# Reviewing a minibinder for an EF-Tu/IF-2/RF-3 family GTPase

The site on this target, an EF-Tu/IF-2/RF-3 family GTPase from Eubacteriales, poses a problem of mixed chemistry. Its strands and loops place aromatic and aliphatic side chains among acidic and basic ones. A binder has to cover greasy surface while compensating any polar group that it takes out of water.

Target sequence: MRLFDFLKKTKTDVELYYEEREKQERNASSFCNFGENETFRLTVQDAFSIFGRGTVVVGKIEYGTIKVGDILTLQRIDGTSREVSVMRIELFRKMVNTASAGENVGILLGEIGRNQVGKEDILIK

The starting design is a helical minibinder of 84 residues: MSEIDKFFEENKDEGKELFNKYVDEGKSIEEIIEELIKQFGPAESIFQDFLFIVRLLREIFGVDLSNELKDKIGDIADKVLKEQ

Predicted complex (target, then binder):
Amino acid sequence: MRLFDFLKKTKTDVELYYEEREKQERNASSFCNFGENETFRLTVQDAFSIFGRGTVVVGKIEYGTIKVGDILTLQRIDGTSREVSVMRIELFRKMVNTASAGENVGILLGEIGRNQVGKEDILIK
Amino acid sequence: MSEIDKFFEENKDEGKELFNKYVDEGKSIEEIIEELIKQFGPAESIFQDFLFIVRLLREIFGVDLSNELKDKIGDIADKVLKEQ
């Protein structure tokens, strides 16, 4: 059964993912906290890349508002930070130009690869 | 309950049933993801497709998905959306 063989492979890959994640959690120690004057905050719950489009981050807006064209600070769990731009905002079932606290969003970020953002990173404005 | 949670709860059992059907038919994981997106994701949002499929597969496999698989789901969702 080809799919049984695939499921065996997939479980192994996922087991390795958990092992690597536990190792990274032990090593994640620094956290950049420049958010005293924050007007927006989102903790990355998930991220994925789309070939030819860029990287989408998934999360719930904790407070504030965001709009297409905004420049955000991405604070990574390894303590580094950088600026990223909001190219597109999606809510459940629609694209929007703005989004506010309490909304679950997908945000397409410009000029950033998938290895430059991950779960638990912080986006602030 | 969020709209995302409600959509998942309303559709997860059918989604799992279809997954098993496609496994029995010998489809590849990529083919299964595509069919599931076509069935459940007539929405205008790759975000909705990604959330539904990732959550469904997490429940089926019992573990989190690799980044490679998540990127593949995103690419398939984008492909299906463009075919509309």

All structures and binding effects here are model predictions, and experiments might show something different. Each round makes its swaps on the best design so far and is compared with that design.

## Round 1: K to H at position 70

This swap in helix 4 is predicted to destabilize the complex greatly. The binder's K70 lies against the target's D46 and forms a salt bridge with it, whereas the variant cannot be placed reliably. Histidine is shorter and mostly uncharged at neutral pH, so it probably cannot maintain the pairing. K70 stays.

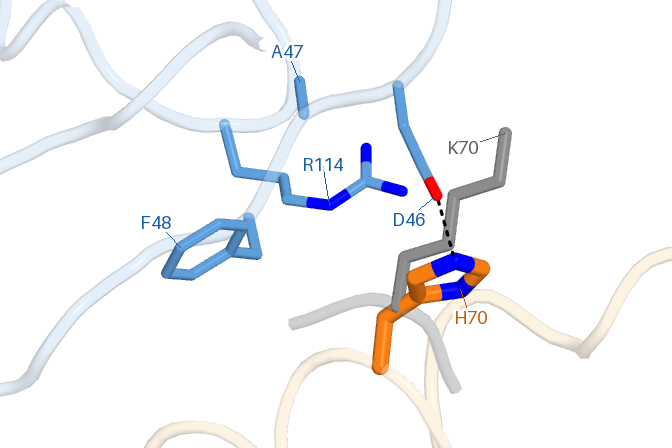
K to H at position 70, with the old side chain in gray, the new one in orange, and target residues D46, A47, F48 and R114 in blue. In every panel, a dashed line is a polar contact in that particular model; some don't hold up in repeat predictions, and the text doesn't count them.

## Round 2: F to V at position 7

Predicted affinity decreases with this helix 1 swap, and it is dropped. Valine still meets the target's F92, as phenylalanine does, but the binder shifts: its I4 leaves the target's N104 and its F50 leaves the target's V58. The larger ring may help set how the whole binder sits.

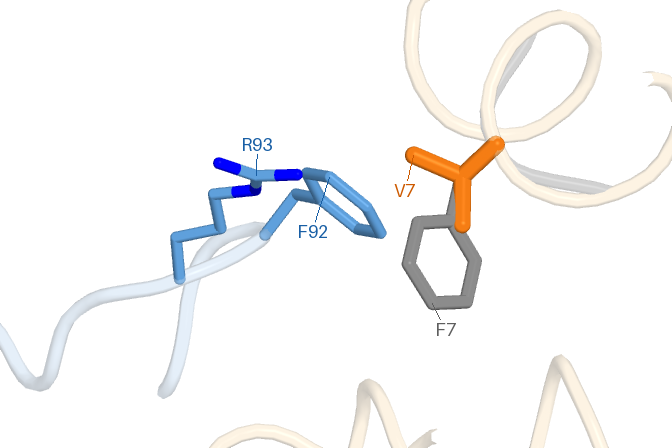
F to V at position 7 near target F92 and R93, with the old binder laid onto the new pose.

## Round 3: K to R at position 70 and D to V at position 78

The pair is predicted to be very harmful and is discarded. Both helix 4 residues originally form salt bridges, K70 with the target's D46 and D78 with the target's R53, and D78 also rests on the target's I50. The variant has no dependable binding geometry. Valine removes a charge and arginine reshapes one, so either could be responsible.

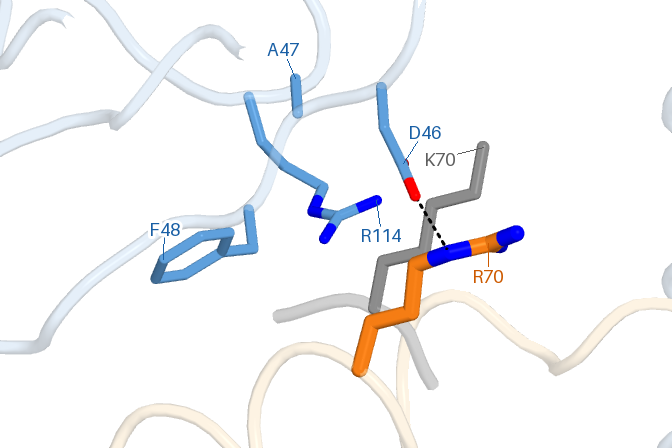
K to R at position 70, with target D46, A47, F48 and R114.

## Round 4: E to G at position 44 and F to T at position 47

This variant is predicted to bind more tightly. In helix 3, the binder's F47 spreads over the target's V58, E90, L91, F92, N104, V105 and G106. Threonine covers only V58, E90 and G106, but it keeps the backbone hydrogen bond to E90 and adds one from its side chain. The binder's L51 replaces its F50 against the target's V58, while loop position 44 only grazes the target's R93 before and after.

A small hydroxyl-bearing residue may suit the acidic E90 better than a large ring, and glycine may relax the loop. Their contributions cannot be separated, and both swaps are carried forward.

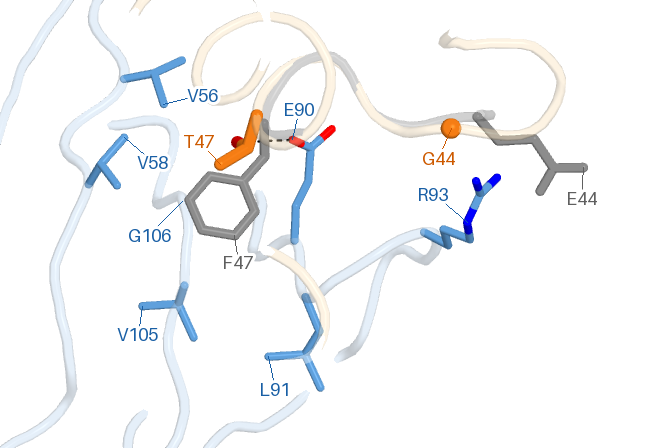
F to T at position 47 and E to G at position 44, with target residues including V58, E90, R93 and G106.

## Round 5: L to Q at position 69

The swap is predicted to be harmless but brings no gain, so it is not kept. Neither residue at this helix 4 position has a lasting target contact. The salt bridge from the binder's R58 to the target's D46 disappears, which suggests that it is dispensable.

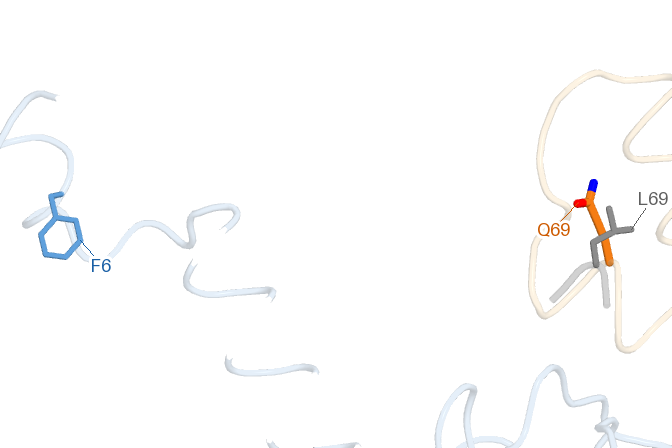
L to Q at position 69, with target F6.

## Round 6: I to R at position 46, Q to L at position 48 and N to W at position 67

Predicted affinity decreases sharply, and the set is dropped. In helix 3, the binder's I46 sits on the target's F48 and I50, and its Q48 contacts the target's F92 and R93, hydrogen bonding to the R93 backbone. Its N67 leans on the target's R114. No reliable arrangement emerges for the variant. A charge on a greasy patch, a lost polar group and added bulk are all plausible causes.

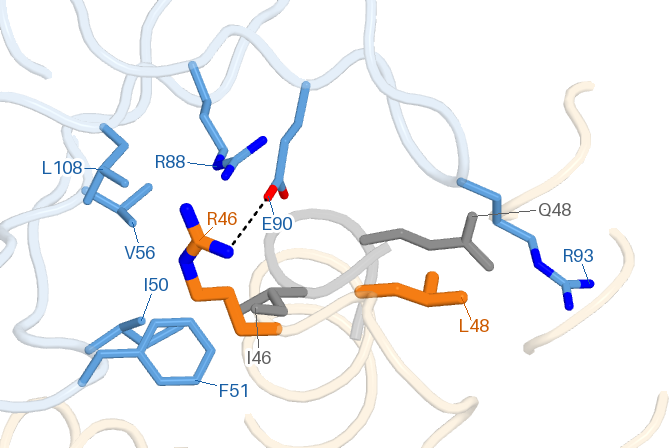
I to R at position 46 and Q to L at position 48, with target residues including I50, R88, E90 and R93.

## Round 7: R to Q at position 58, L to Q at position 69 and D to E at position 71

Together these are predicted to destabilize the complex severely, and none is kept. The binder's R58 pairs with the target's D46, while its D71 hydrogen bonds to the target's S49, at both side chain and backbone, and pairs with the target's R114. The new contacts are uncertain. Since round 5 tolerates both Q69 and loss of the R58 bridge, suspicion falls on the longer acid at 71, though it is not tested alone.

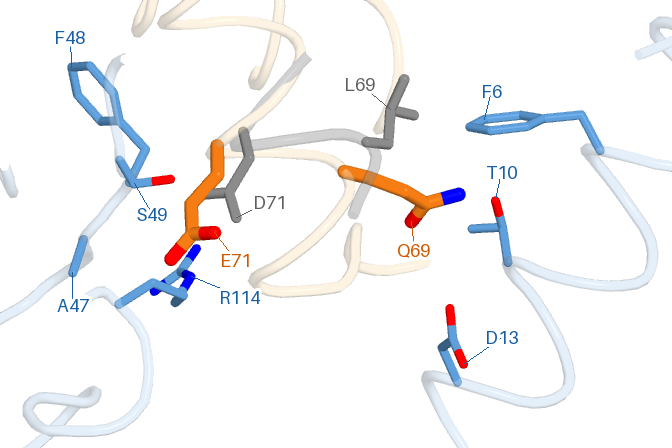
D to E at position 71 and L to Q at position 69, laid onto the earlier pose, with target residues including F6, S49 and R114.

## Round 8: L to F at position 69, K to Y at position 70 and D to E at position 78

This helix 4 variant is predicted to bind far more weakly and is set aside. It cannot be positioned with confidence. Tyrosine lacks the charge that the binder's K70 offers the target's D46, which may repeat the problem of round 1. Glutamate could also fit less well against the target's I50 and R53, and a ring at 69 could disturb the binder itself.

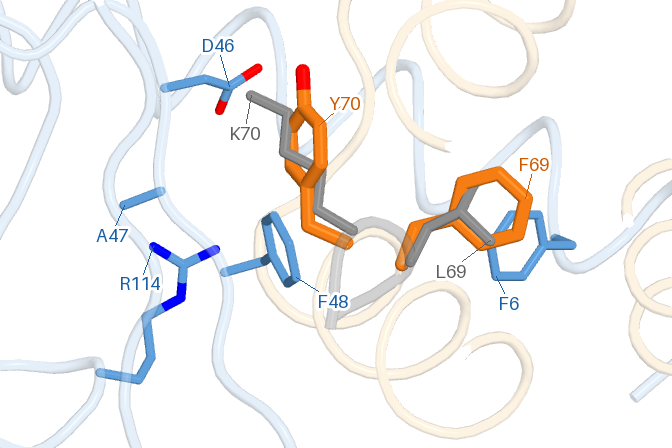
K to Y at position 70 and L to F at position 69, laid onto the earlier pose, with target residues including F6, D46 and F48.

## Round 9: P to E at position 42, L to P at position 69 and D to E at position 75

The combination is predicted to be very harmful and goes no further. The binder's loop residue P42 makes a backbone hydrogen bond to the target's R93, and its D75 bonds to the backbone of the target's F51. No trustworthy placement shows what replaces them. Proline within helix 4 may break that helix, although the other swaps could contribute.

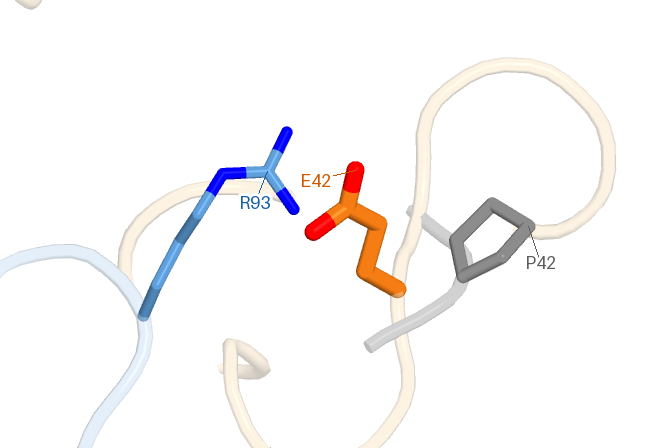
P to E at position 42 near target R93, with the variant laid onto the earlier pose.

## Round 10: L to R at position 65 and E to Q at position 68

The variant is predicted to bind more weakly and is not retained. Neither loop position 65 nor helix 4 position 68 steadily touches the target, before or after. Yet the binder's N67 comes off the target's R114, and its D71 no longer nestles against the target's S49. The swaps may act indirectly, by altering how helix 4 begins.

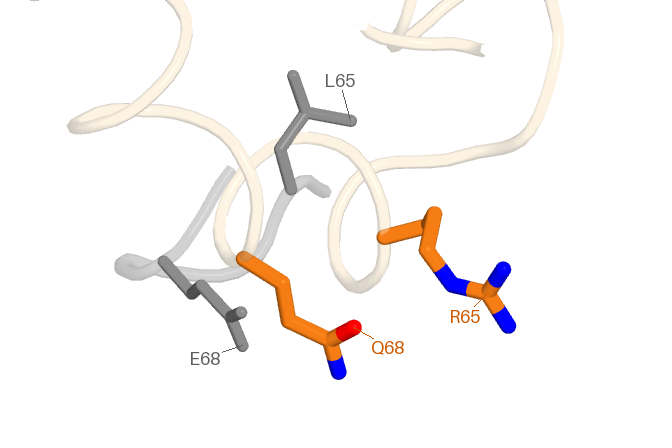
L to R at position 65 and E to Q at position 68, with no target residue close enough to draw.

## Round 11: V to L at position 23

Predicted affinity is essentially unchanged, and V23 stays. Valine at this helix 1 position makes no persistent target contact, and the longer leucine just brushes the target's L3, probably too lightly to matter.

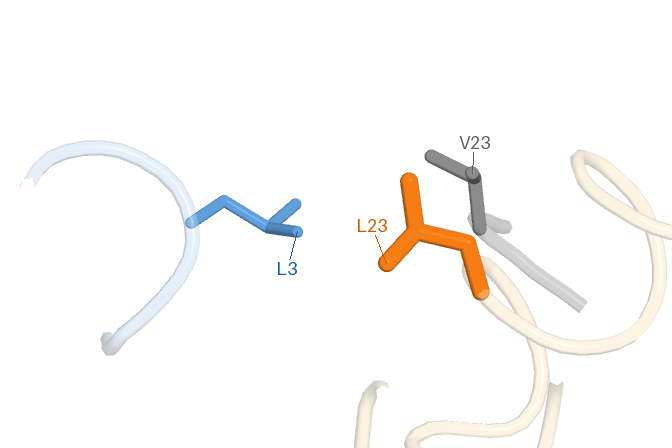
V to L at position 23, with target L3.

## Round 12: F to V at position 7

Repeated on the design carrying G44 and T47, this swap is predicted to destabilize the complex greatly, so F7 remains. Valine again keeps contact with the target's F92, and no losses appear elsewhere. Giving up ring-against-ring packing may matter, but the contacts do not explain the size of the drop.

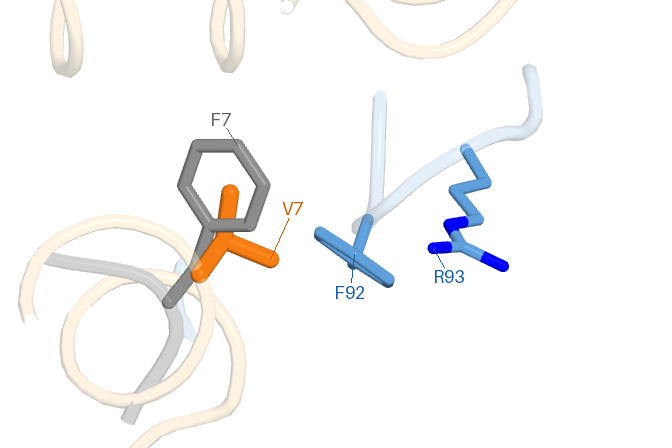
F to V at position 7, with target F92 and R93.

## Round 13: I to F at position 29, S to K at position 66 and D to Y at position 71

Predicted affinity decreases steeply, and the swaps are discarded. Binder positions 29 and 66 stay out of steady contact. At 71, aspartate's hydrogen bonds to the target's S49 and salt bridge with its R114 give way to a tyrosine that lies on the target's F48 and R114 and bonds to its N115.

The binder's D75 now pairs with that R114, but its N67 loses touch there, and its T47 fits less closely against the target's E90. The new contacts appear to be a poor trade, although the other swaps may share the blame.

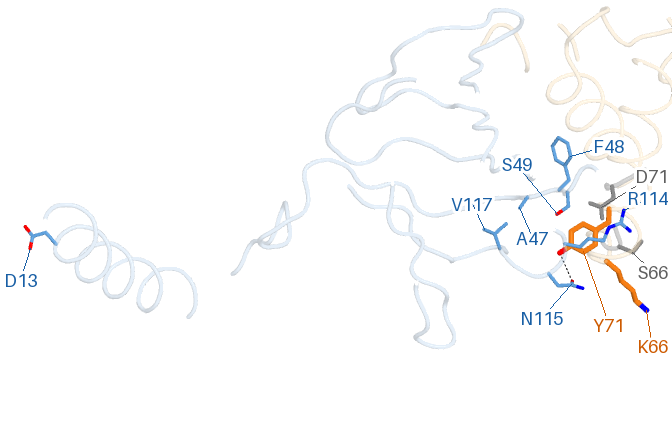
D to Y at position 71 and S to K at position 66, with target residues including F48, S49, R114 and N115.

## Round 14: F to Y at position 7, E to H at position 68 and G to N at position 74

These swaps are predicted to be very harmful and are dropped. Beforehand, the binder's F7 rests on the target's F92, its E68 has no stable partner there, and its G74 skims the target's F48 and I50. The variant's placement is unresolved. A side chain at 74 may crowd helix 4 away from the target, or the added hydroxyl at 7 may fit poorly.

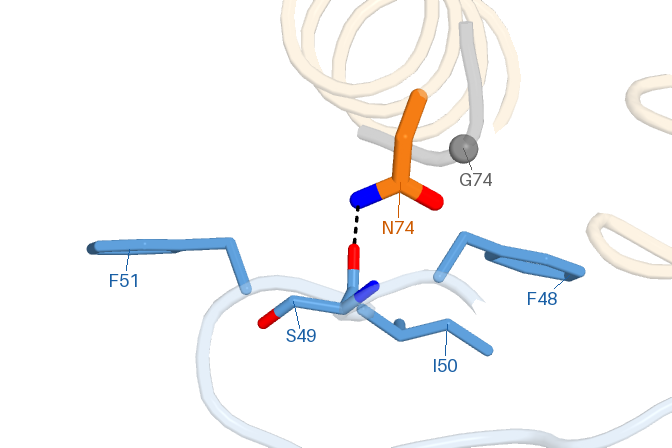
G to N at position 74, with target F48, S49, I50 and F51.

## Round 15: F to I at position 7 and G to L at position 74

The resulting design is predicted to bind much more weakly and is not kept. It has no convincing bound geometry. Isoleucine, like valine, removes the ring facing the target's F92, while leucine adds bulk near the target's F48 and I50. Setbacks with both polar and greasy residues at 74 hint at limited room, but position 7 changes each time too.

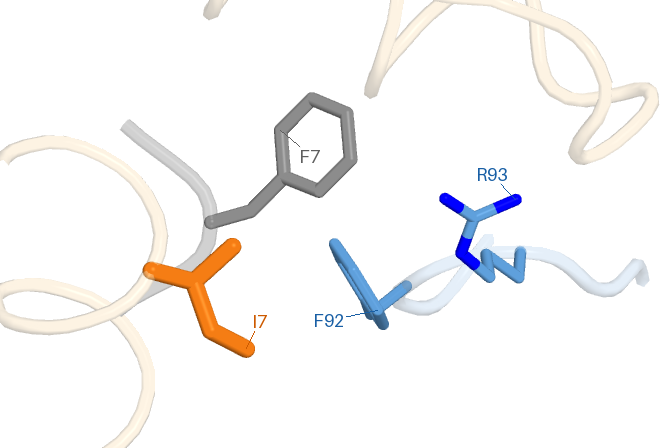
F to I at position 7 near target F92 and R93, with the variant laid onto the earlier pose.

## Round 16: S to T at position 45

This loop swap is predicted to stabilize the complex and joins the best design so far. Serine contacts only the target's R93. Threonine also reaches the target's E90 and K94 and hydrogen bonds to the backbone of its L91 and F92. The extra methyl group plausibly fills space and orients the hydroxyl.

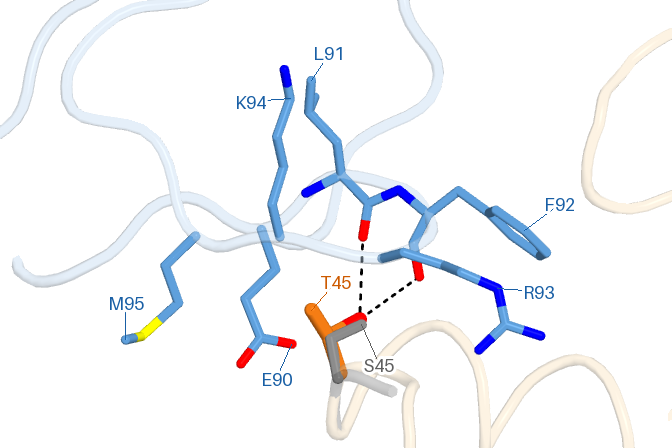
S to T at position 45, with target E90, L91, F92, R93, K94 and M95.

## Round 17: Q to D at position 48, F to Y at position 50 and D to T at position 75

The set is predicted to be helpful and is carried forward. In helix 3, the binder's D48 keeps glutamine's contact with the target's F92 and adds the target's R93, bonding to its backbone. The binder's Y50 still lies on the target's D46 and F48 and now hydrogen bonds to D46. In helix 4, T75 preserves the bond to the backbone of the target's F51.

Elsewhere, the binder's K82 settles against the target's R53, its T45 loses the hydrogen bonds gained in round 16, and its T47 sits less snugly on the target's E90. The new polar contacts may outweigh those losses, but no single swap can take the credit.

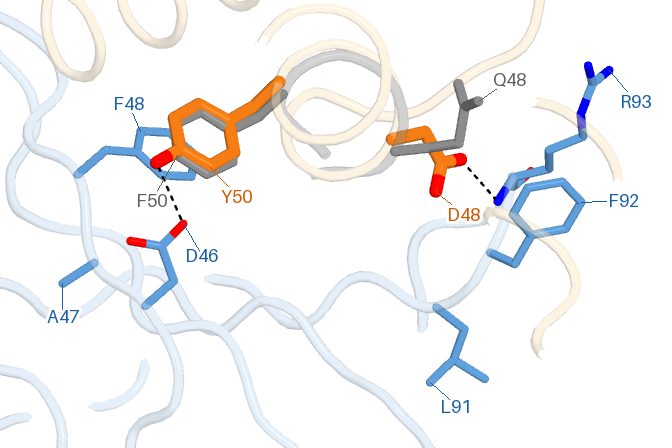
F to Y at position 50 and Q to D at position 48, with target residues including D46, F48, F92 and R93.

## Round 18: I to L at position 29

This helix 2 swap is predicted to be harmless, with no clear benefit, and I29 stays. Neither side chain holds a target contact, and their similar size and greasiness probably make them interchangeable here.

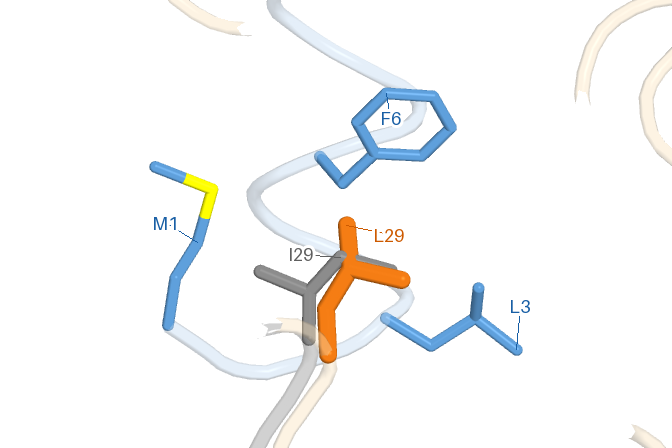
I to L at position 29, with target M1, L3 and F6.

## The resulting design and what the target favors

The best design overall comes from round 17: MSEIDKFFEENKDEGKELFNKYVDEGKSIEEIIEELIKQFGPAGTITDDYLFIVRLLREIFGVDLSNELKDKIGTIADKVLKEQ

It carries G44, T45, T47, D48, Y50 and T75. It is predicted to bind far more tightly than the start, with a confidently modelled interface.

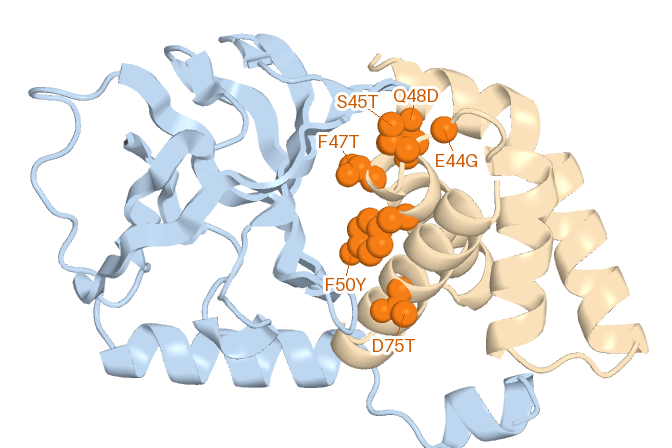
The whole final complex, with the target in pale blue, the binder in pale orange and side chains that differ from the start as orange spheres.

The predictions favor hydrophobic side chains against the target's rings: phenylalanine at binder position 7 against the target's F92, and the retained I46 against the target's F48 and I50. Around the target's E90 to K94, they favor compact polar residues, namely threonine at 45 and, as parts of combined swaps, threonine at 47 and aspartate at 48. Tyrosine at 50 offers both a ring for the target's F48 and a hydroxyl for its D46.

Along helix 4, the favored pattern is matched charge: binder K70 to target D46, binder D71 to target R114 with a hydrogen bond to S49, and binder D78 to target R53. A short polar residue at 75 reaches the backbone of the target's F51. Of these positions, only 70 is tested alone.

The predictions argue most directly against valine at 7 and histidine at 70. Combined swaps also caution against lengthening or removing the acids at 71 and 78, adding charge at 46 or bulk at 74, and putting proline in helix 4.